# Substitutions in a minibinder against a DUF1540 protein

The target is a DUF1540 domain-containing protein from Agrococcus, and the starting design is an 86-residue minibinder.

Target: MTIEQLPTVTSCSATDCGYNHDGCHAPAITVGGDGAGCATFLPLGIDGGLPKVISHVGACQRTECVHNQSALCLAGEVRIAGGQGTAHCETYEAA

Starting design: HLPSLKEIQNFVENFLKKYFEENGLSKIHQEQLTLDVAQKMETYQKFGLSKDILRSLIIFLMKMYGIKDIDKIADEIIEAFEKFIQ

The two are predicted to dock like this:
């Protein structure tokens, strides 16, 4: 398995994240924490990310999610939602 | 002793510092890569991520941030991490 085969982050509504420049510019996010949070989230005021990157879900710590296998996401694609200083995986579904 | 994410971040930063300098990474990219690698190591340690996938993720991340000689570095940092968590 190559990292490019991991699901992409097709949208992110956390416009206050420093990685978000009309979509996520973090190469491989980590989902973890309460509410299936985006642990990669970068607070407003820090400009981050890579200029030409397709964002993937690199790891997921929510092992109870139906899409999780060995801390990897096997969903077809992933949507991230957020605002007010947080972001979370909207594709998360507890088994 | 299981290290905290912050302790793993410090380990990763100290290990990668010379490579940050050699490859001319900006301070922002150094911080981003450090946290990204640390979170994958935490996932390996605590949440069942395989060592093979951890290695692939570290290589992928370092490549995306422009670090050279990434296979050797990935092997070295994983070996050092195993000693760090003992």
């Amino acid at each position: 398995m190559t990292i490019e085969q991991l699901p992409t982050v097709t949208s992110c509504s956390a416009t206050d994240c420093g990685y978000n420049h009309d979509g996520c510019h973090a190469p491989a996010i980590t989902v973890g924490g309460d509410g299936a949070g985006c642990a990669t989230f970068l607070p407003l005021g820090i400009d981050g990310g890579l200029p030409k990157v397709i964002s993937h879900v690199g790891a997921c710590q929510r092992t109870e999610c139906v899409h999780n296998q060995s801390a990897l996401c096997l969903a077809g694609e992933v949507r991230i939602a957020g605002g007010q200083g947080t972001a979370h995986c909207e594709t998360y579904e507890a088994a | 002793h299981l290290p905290s994410l912050k302790e793993i971040q410090n380990f990763v930063e100290n290990f990668l510092k010379k490579y940050f300098e050699e490859n001319g990474l900006s301070k922002i990219h150094q911080e981003q890569l450090t946290l990204d690698v640390a979170q994958k190591m935490e996932t390996y340690q605590k949440f069942g991520l395989s060592k093979d996938i951890l290695r692939s993720l570290i290589i992928f991340l370092m490549k995306m941030y422009g670090i050279k000689d990434i296979d050797k570095i990935a092997d070295e940092i994983i070996e050092a991490f195993e000693k760090f968590i003992q």

The binder lays its second and third helices against a surface made mostly of loops. On helix 2, Gln32, Gln39 and Lys40 hydrogen-bond to the target backbone, while Glu42 and Thr43 bond to target Gln61. Helix 3 offers largely nonpolar side chains to target Ile3, Pro27 and Leu50.

All structures and binding effects here are computed, not measured, and may be mistaken. Each mutant is compared with the parent, the best design up to that point. Substitutions are always in the binder, and target residues are labelled as such.

## Leu35 to Arg and Met64 to Gln

This mutant is predicted to strengthen binding and becomes the parent. On helix 2, Leu35 has no stable contact, whereas Arg35 hydrogen-bonds to the backbone of target Ala39, Thr40 and Phe41. Arginine's long reach and multiple donors suit exposed loop carbonyls. On helix 3, Gln64 keeps methionine's contact with target Pro27 but gives up target Leu50 and Val53. The new bonds are the likelier source of the gain.

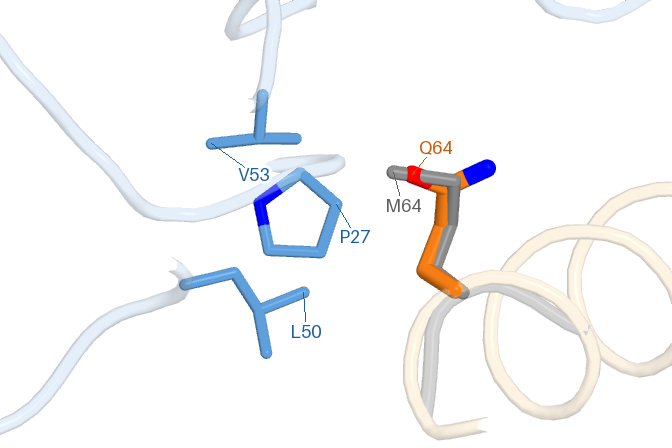
Met64 to Gln beside target Pro27, Leu50 and Val53, with the old side chain gray, the new one orange and target residues blue. Each close-up shows one of several predicted models, with close polar atoms joined by dashes; a bond that most other predictions lack is treated as absent in the text.

## Asp52 to Glu and Ser56 to Met

Predicted binding is essentially unchanged, so the parent stays. Neither acid at position 52 of helix 3 engages the target. Nearby, Met56 extends serine's contact with target Ile3 to target Met1 and Thr2. However, Leu57 loses target Ile3 and Phe60 loses target Glu4, perhaps cancelling the benefit.

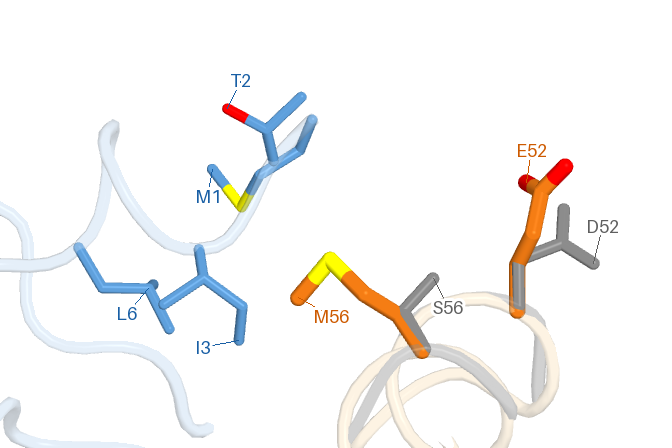
Ser56 to Met and Asp52 to Glu, with target Met1, Thr2 and Ile3.

## Gln32 to Met and Ser56 to Gly

Predicted binding is reduced, and the mutant is dropped. Met32 still lies against target Tyr19 and Gly48 and adds target Leu42, but lacks glutamine's hydrogen bond to the backbone of target Gly49. Gly56 only grazes target Ile3, and glycine tends to destabilize helices. Either change could be responsible.

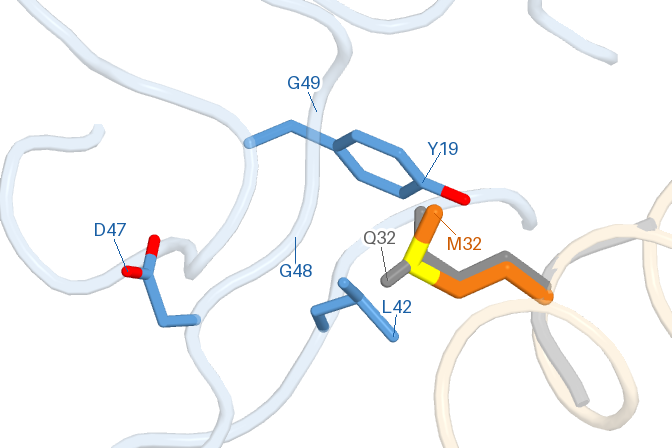
Gln32 to Met among target Tyr19, Leu42, Gly48 and Gly49.

## Leu57 to Ile and Phe60 to Val

These helix 3 substitutions are predicted to weaken binding greatly and are not kept. Phe60 spans target Ile3, Glu4, Pro27 and Ala28, but valine reaches only Ile3. Ile57 retains target Gly58 while losing target Ile3, as Ser56 also does. The thinner nonpolar packing probably explains the decline.

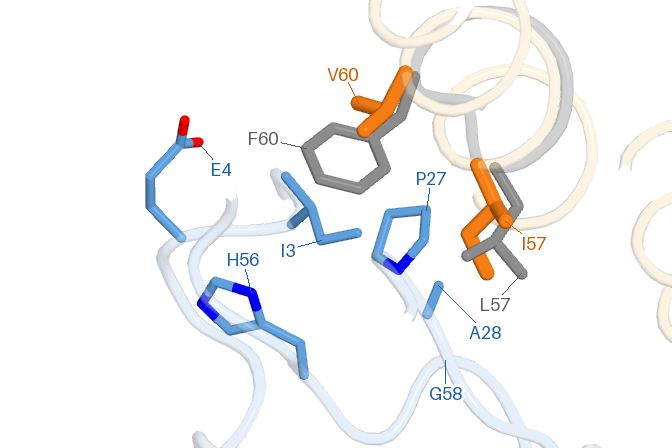
Phe60 to Val and Leu57 to Ile, with target Ile3, Pro27, Ala28 and Gly58.

## Glu31 to Tyr and Ser56 to Met

Predicted binding improves, and both substitutions enter the parent. Glu31 on helix 2 has no lasting contact, while the tyrosine ring rests on the nonpolar side chain of target Leu42. Met56 again covers the target's first three residues, with the same losses at Leu57 and Phe60. Since Met56 brought no gain alongside Glu52, Tyr31 is the more probable contributor.

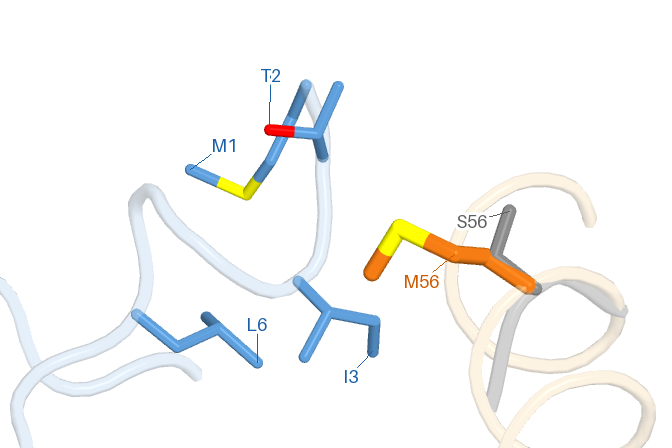
Ser56 to Met against target Met1, Thr2 and Ile3.

## Glu42 to Ala and Leu49 to Pro

The pair is predicted to weaken binding, so the parent stands. Alanine on helix 2 cannot make glutamate's hydrogen bond to target Gln61. In the following loop, Pro49 keeps leucine's contact with target Leu72 but not target Ala71. A new contact between Phe47 and target Thr63 apparently fails to compensate.

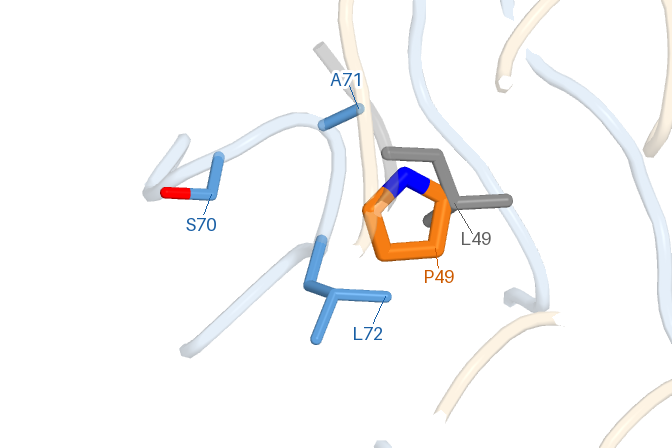
Leu49 to Pro beside target Ala71 and Leu72.

## Gln39 to Trp and Met56 to Glu

There is little change in predicted binding, and neither substitution is retained. Trp39 preserves packing on target Thr30 and Ala39, trading the backbone bond to the latter for contact with target Gln61. Glu56 touches only target Ile3, but Leu57 and Phe60 recover their earlier contacts. Gains and losses may balance.

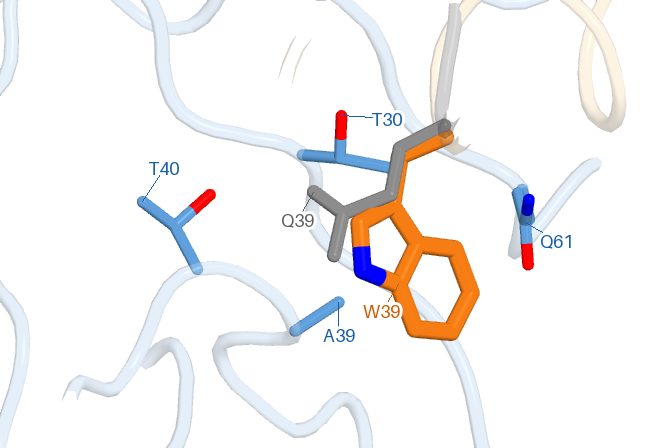
Gln39 to Trp with target Thr30, Ala39 and Gln61.

## Gln32 to His and Leu57 to Phe

Predicted binding falls sharply, and the parent is kept. His32 hydrogen-bonds to target Tyr19 and the backbone of target Asp47, abandoning target Gly49 and Leu42. Phe57 adds target Ile3, Leu6 and Leu72 to leucine's contact with target Gly58. Elsewhere, Ile28, Phe60 and Gln64 each lose a partner. The rings may shift the helices, though the contacts alone do not explain so large a drop.

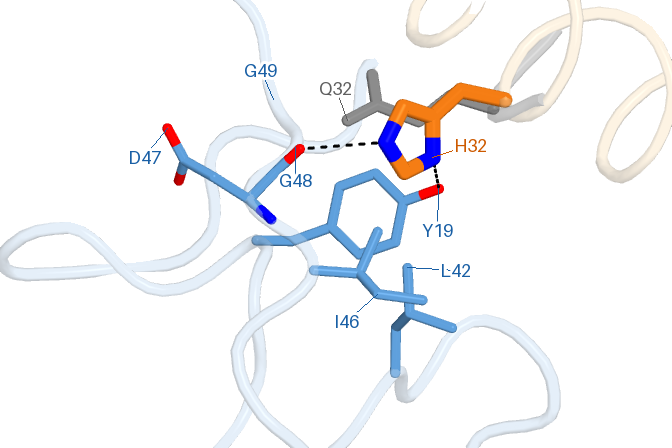
Gln32 to His near target Tyr19, Asp47 and Gly49.

## Leu49 to Phe and Leu57 to Thr

This mutant leaves predicted binding about the same and is set aside. In the loop, Phe49 holds target Ala71 and Leu72 and also reaches target Ala59. Thr57 exchanges target Gly58 for target Ile3. A small, branched residue thus seems tolerable at 57, which points toward Val60 in the earlier Ile57 mutant.

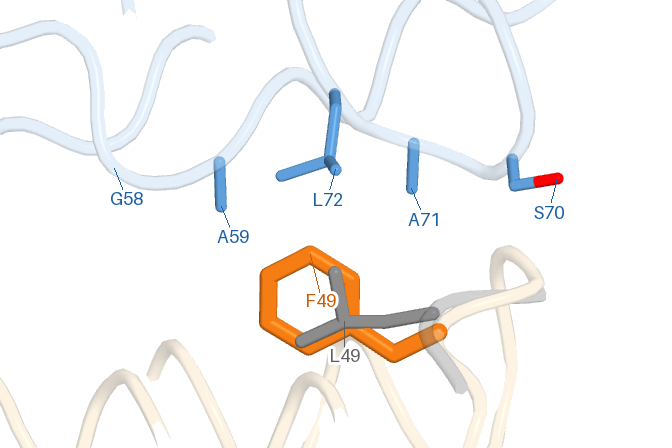
Leu49 to Phe against target Ala59, Ala71 and Leu72.

## Gln32 to Ala and Met56 to Lys

Binding is predicted to weaken, and the mutant goes no further. Alanine scarcely reaches target Tyr19 and loses glutamine's other packing and its bond to target Gly49. Lys56 keeps target Ile3 and bonds to the backbone of target Met1. Because position 56 has accepted varied side chains, the loss more plausibly comes from Ala32.

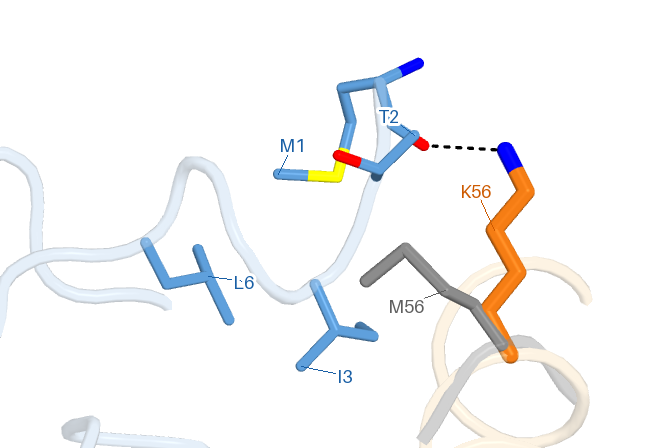
Met56 to Lys beside target Met1 and Ile3.

## Leu61 to Ile and Tyr65 to Arg

These helix 3 changes reduce predicted binding and are discarded. Ile61 only brushes target Pro27, which leucine packs against. Arg65 keeps tyrosine's contact with target Leu50 and adds a hydrogen bond to target Tyr19. Meanwhile, Gln32 and Arg35 lose their bonds to target Gly49 and Thr40 respectively, suggesting that the disturbance spreads to helix 2.

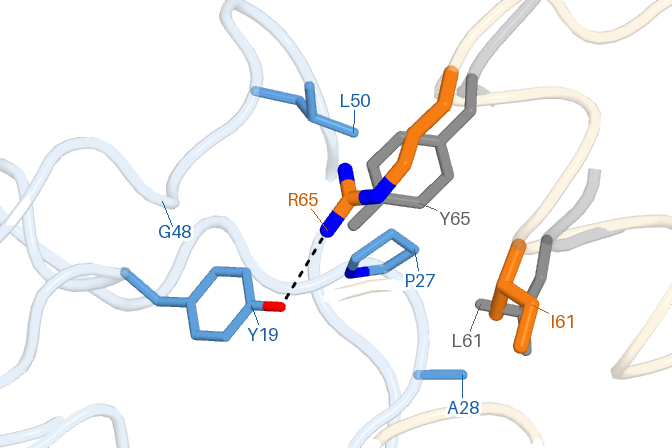
Tyr65 to Arg and Leu61 to Ile, with target Tyr19, Pro27 and Leu50.

## Gln39 to His and Phe60 to Val

Predicted binding declines, leaving the parent in place. His39 packs on target Thr30 and Ala39 without glutamine's backbone bond. Val60 again loses target Pro27 and Ala28. Trp39 lacked the same bond with no net penalty, so the missing phenyl ring is the stronger suspect.

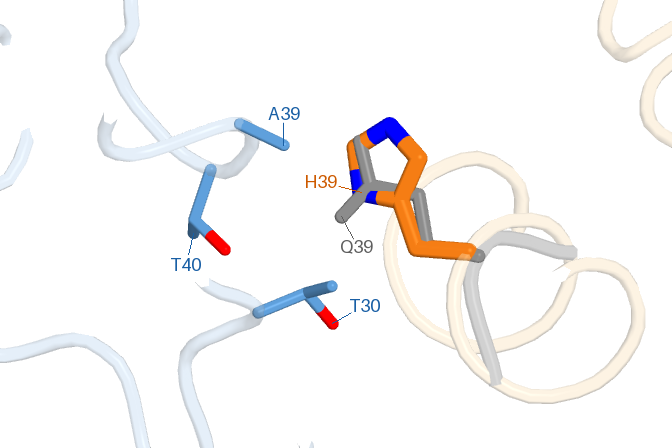
Gln39 to His beside target Thr30 and Ala39.

## Arg35 to Tyr and Thr43 to Phe

A large reduction in predicted binding rules out this helix 2 pair. Of arginine's backbone partners, Tyr35 retains only target Ala39. Phe43 adds packing on target Thr30 and Cys60 but lacks threonine's hydroxyl, and both its bond and that of Glu42 to target Gln61 disappear. Extra bulk seems a poor replacement for these polar contacts.

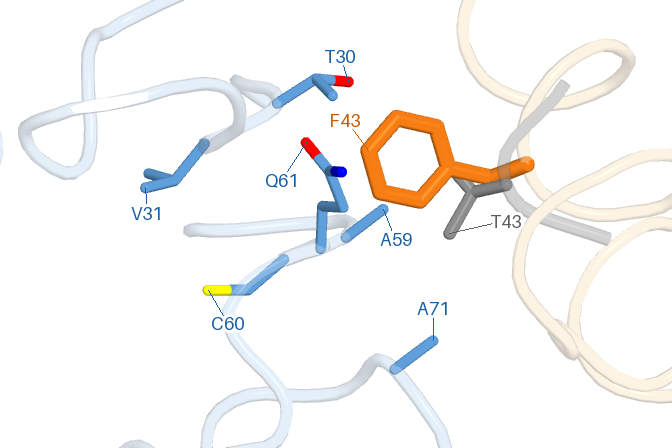
Thr43 to Phe among target Thr30, Ala59, Cys60 and Gln61.

## Arg35 to Tyr and Phe60 to Trp

This combination is predicted to weaken binding substantially and is not adopted. Tyr35 now makes only glancing contact with target Ala39. Trp60 covers target Ile3, Pro27 and Ala28 as phenylalanine does, although Met56 loses target Met1. The loss of arginine's bonds is the clearest explanation, but the larger ring may contribute.

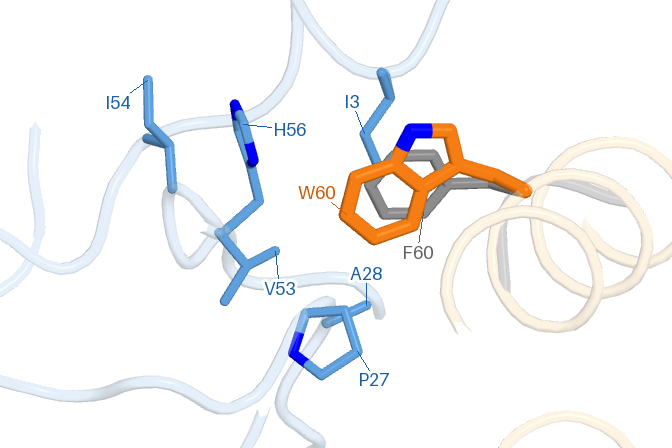
Phe60 to Trp against target Ile3, Pro27 and Ala28.

## Arg35 to Phe and Glu42 to Gln

Predicted binding is reduced, and the parent remains. Gln42 preserves glutamate's hydrogen bond to target Gln61, whereas Phe35 has no side-chain donor and hardly meets target Ala39. This again suggests that the target loop favors arginine over a ring.

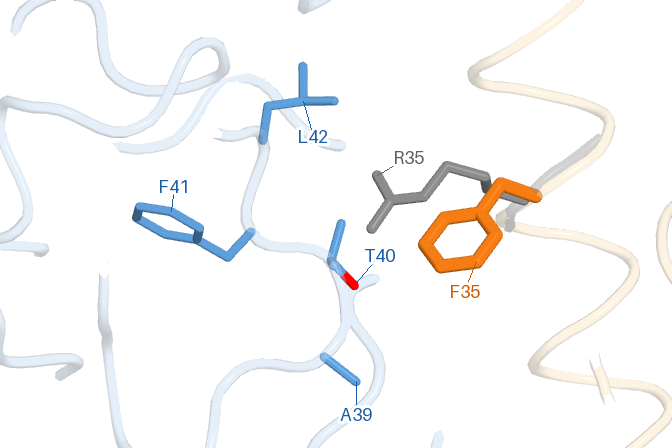
Arg35 to Phe near target Ala39, Thr40 and Phe41.

## Tyr31 to Ala and Asp36 to Trp

The mutant is predicted to weaken binding severely and is rejected. Ala31 loses target Leu42. On the same helix, Asp36 has only marginal contacts, while tryptophan bonds to target Tyr19 and packs on it and on target Ala26 and Pro27. Ile28 loses target Ile46. Removing the tyrosine, accommodating the bulky indole, or both may outweigh the new contacts.

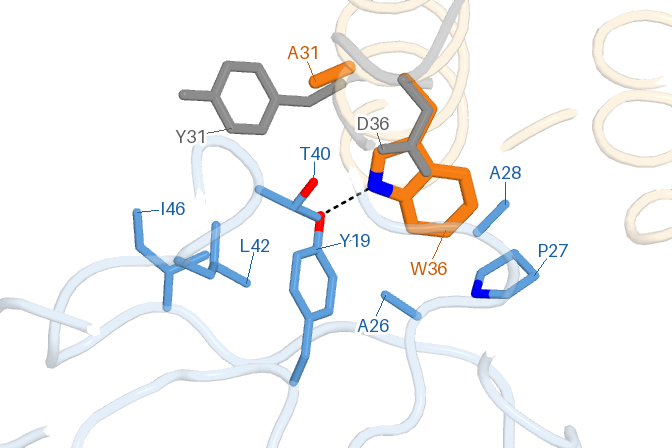
Asp36 to Trp and Tyr31 to Ala, with target Tyr19, Pro27 and Leu42.

## Asp36 to Glu and Lys40 to Leu

Predicted binding is improved, and both helix 2 substitutions are kept. One methylene longer than aspartate, Glu36 reaches target Tyr19 and hydrogen-bonds to it. His29 gains a bond to the backbone of target Gly49. Leu40, however, gives up lysine's bonds to target Ala28 and Thr30 and most of its packing, and Phe60 loses target Ala28. Leucine may avoid the cost of burying a charge, but the two effects cannot be separated.

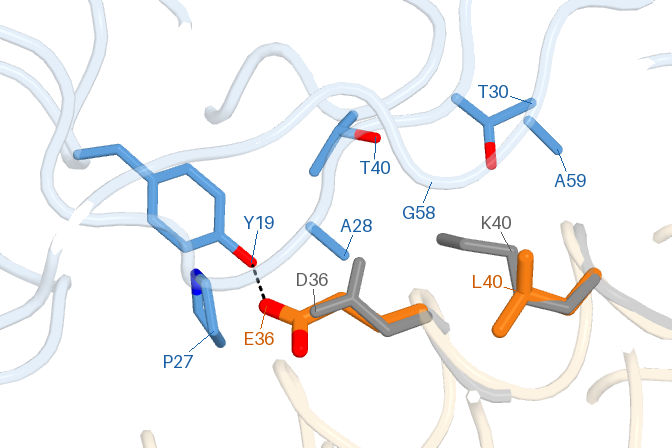
Lys40 to Leu and Asp36 to Glu, with target Tyr19, Ala28 and Thr30.

## The resulting design

The best design carries Glu31 to Tyr, Leu35 to Arg, Asp36 to Glu, Lys40 to Leu, Ser56 to Met and Met64 to Gln. Its predicted binding is much stronger than the starting design's, and its interface is modelled with confidence.

Final design: HLPSLKEIQNFVENFLKKYFEENGLSKIHQYQLTREVAQLMETYQKFGLSKDILRMLIIFLMKQYGIKDIDKIADEIIEAFEKFIQ

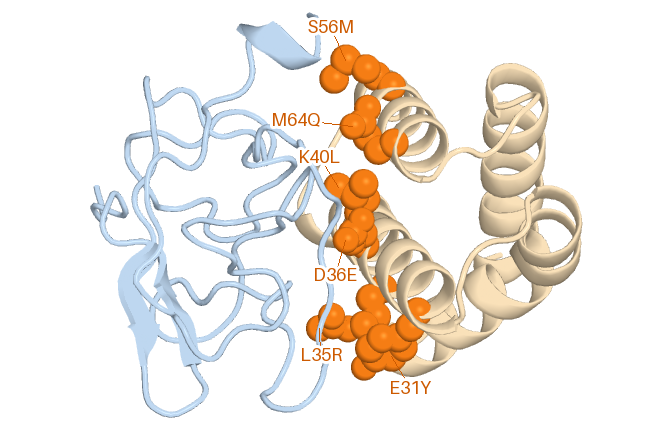
The final complex, with the target pale blue, the binder pale orange and side chains that differ from the start as orange spheres.

## What this target wants from a binder

On helix 2, the predictions favor long polar side chains that reach the target's loop backbone: Arg35 for target Ala39 through Phe41, and Gln32 for target Gly49. They also favor hydrogen-bonding partners for target Gln61 at positions 42 and 43, glutamate at 36 for target Tyr19 when paired with Leu40, and tyrosine at 31 over target Leu42.

On helix 3, they favor nonpolar cover for target Ile3 and Pro27, supplied by Phe60 and Leu61, with Tyr65 on target Leu50. Loop position 49 suits leucine or phenylalanine against target Ala71 and Leu72. Positions 39 and 56 appear more forgiving.

Because substitutions come in pairs, individual assignments remain inferences. The predictions most consistently disfavor replacing Gln32, putting an aromatic ring at 35 and shrinking Phe60. Mutants with large rings at 36, 43 or 57 also fare poorly despite added packing, so more contact alone is not a reliable guide.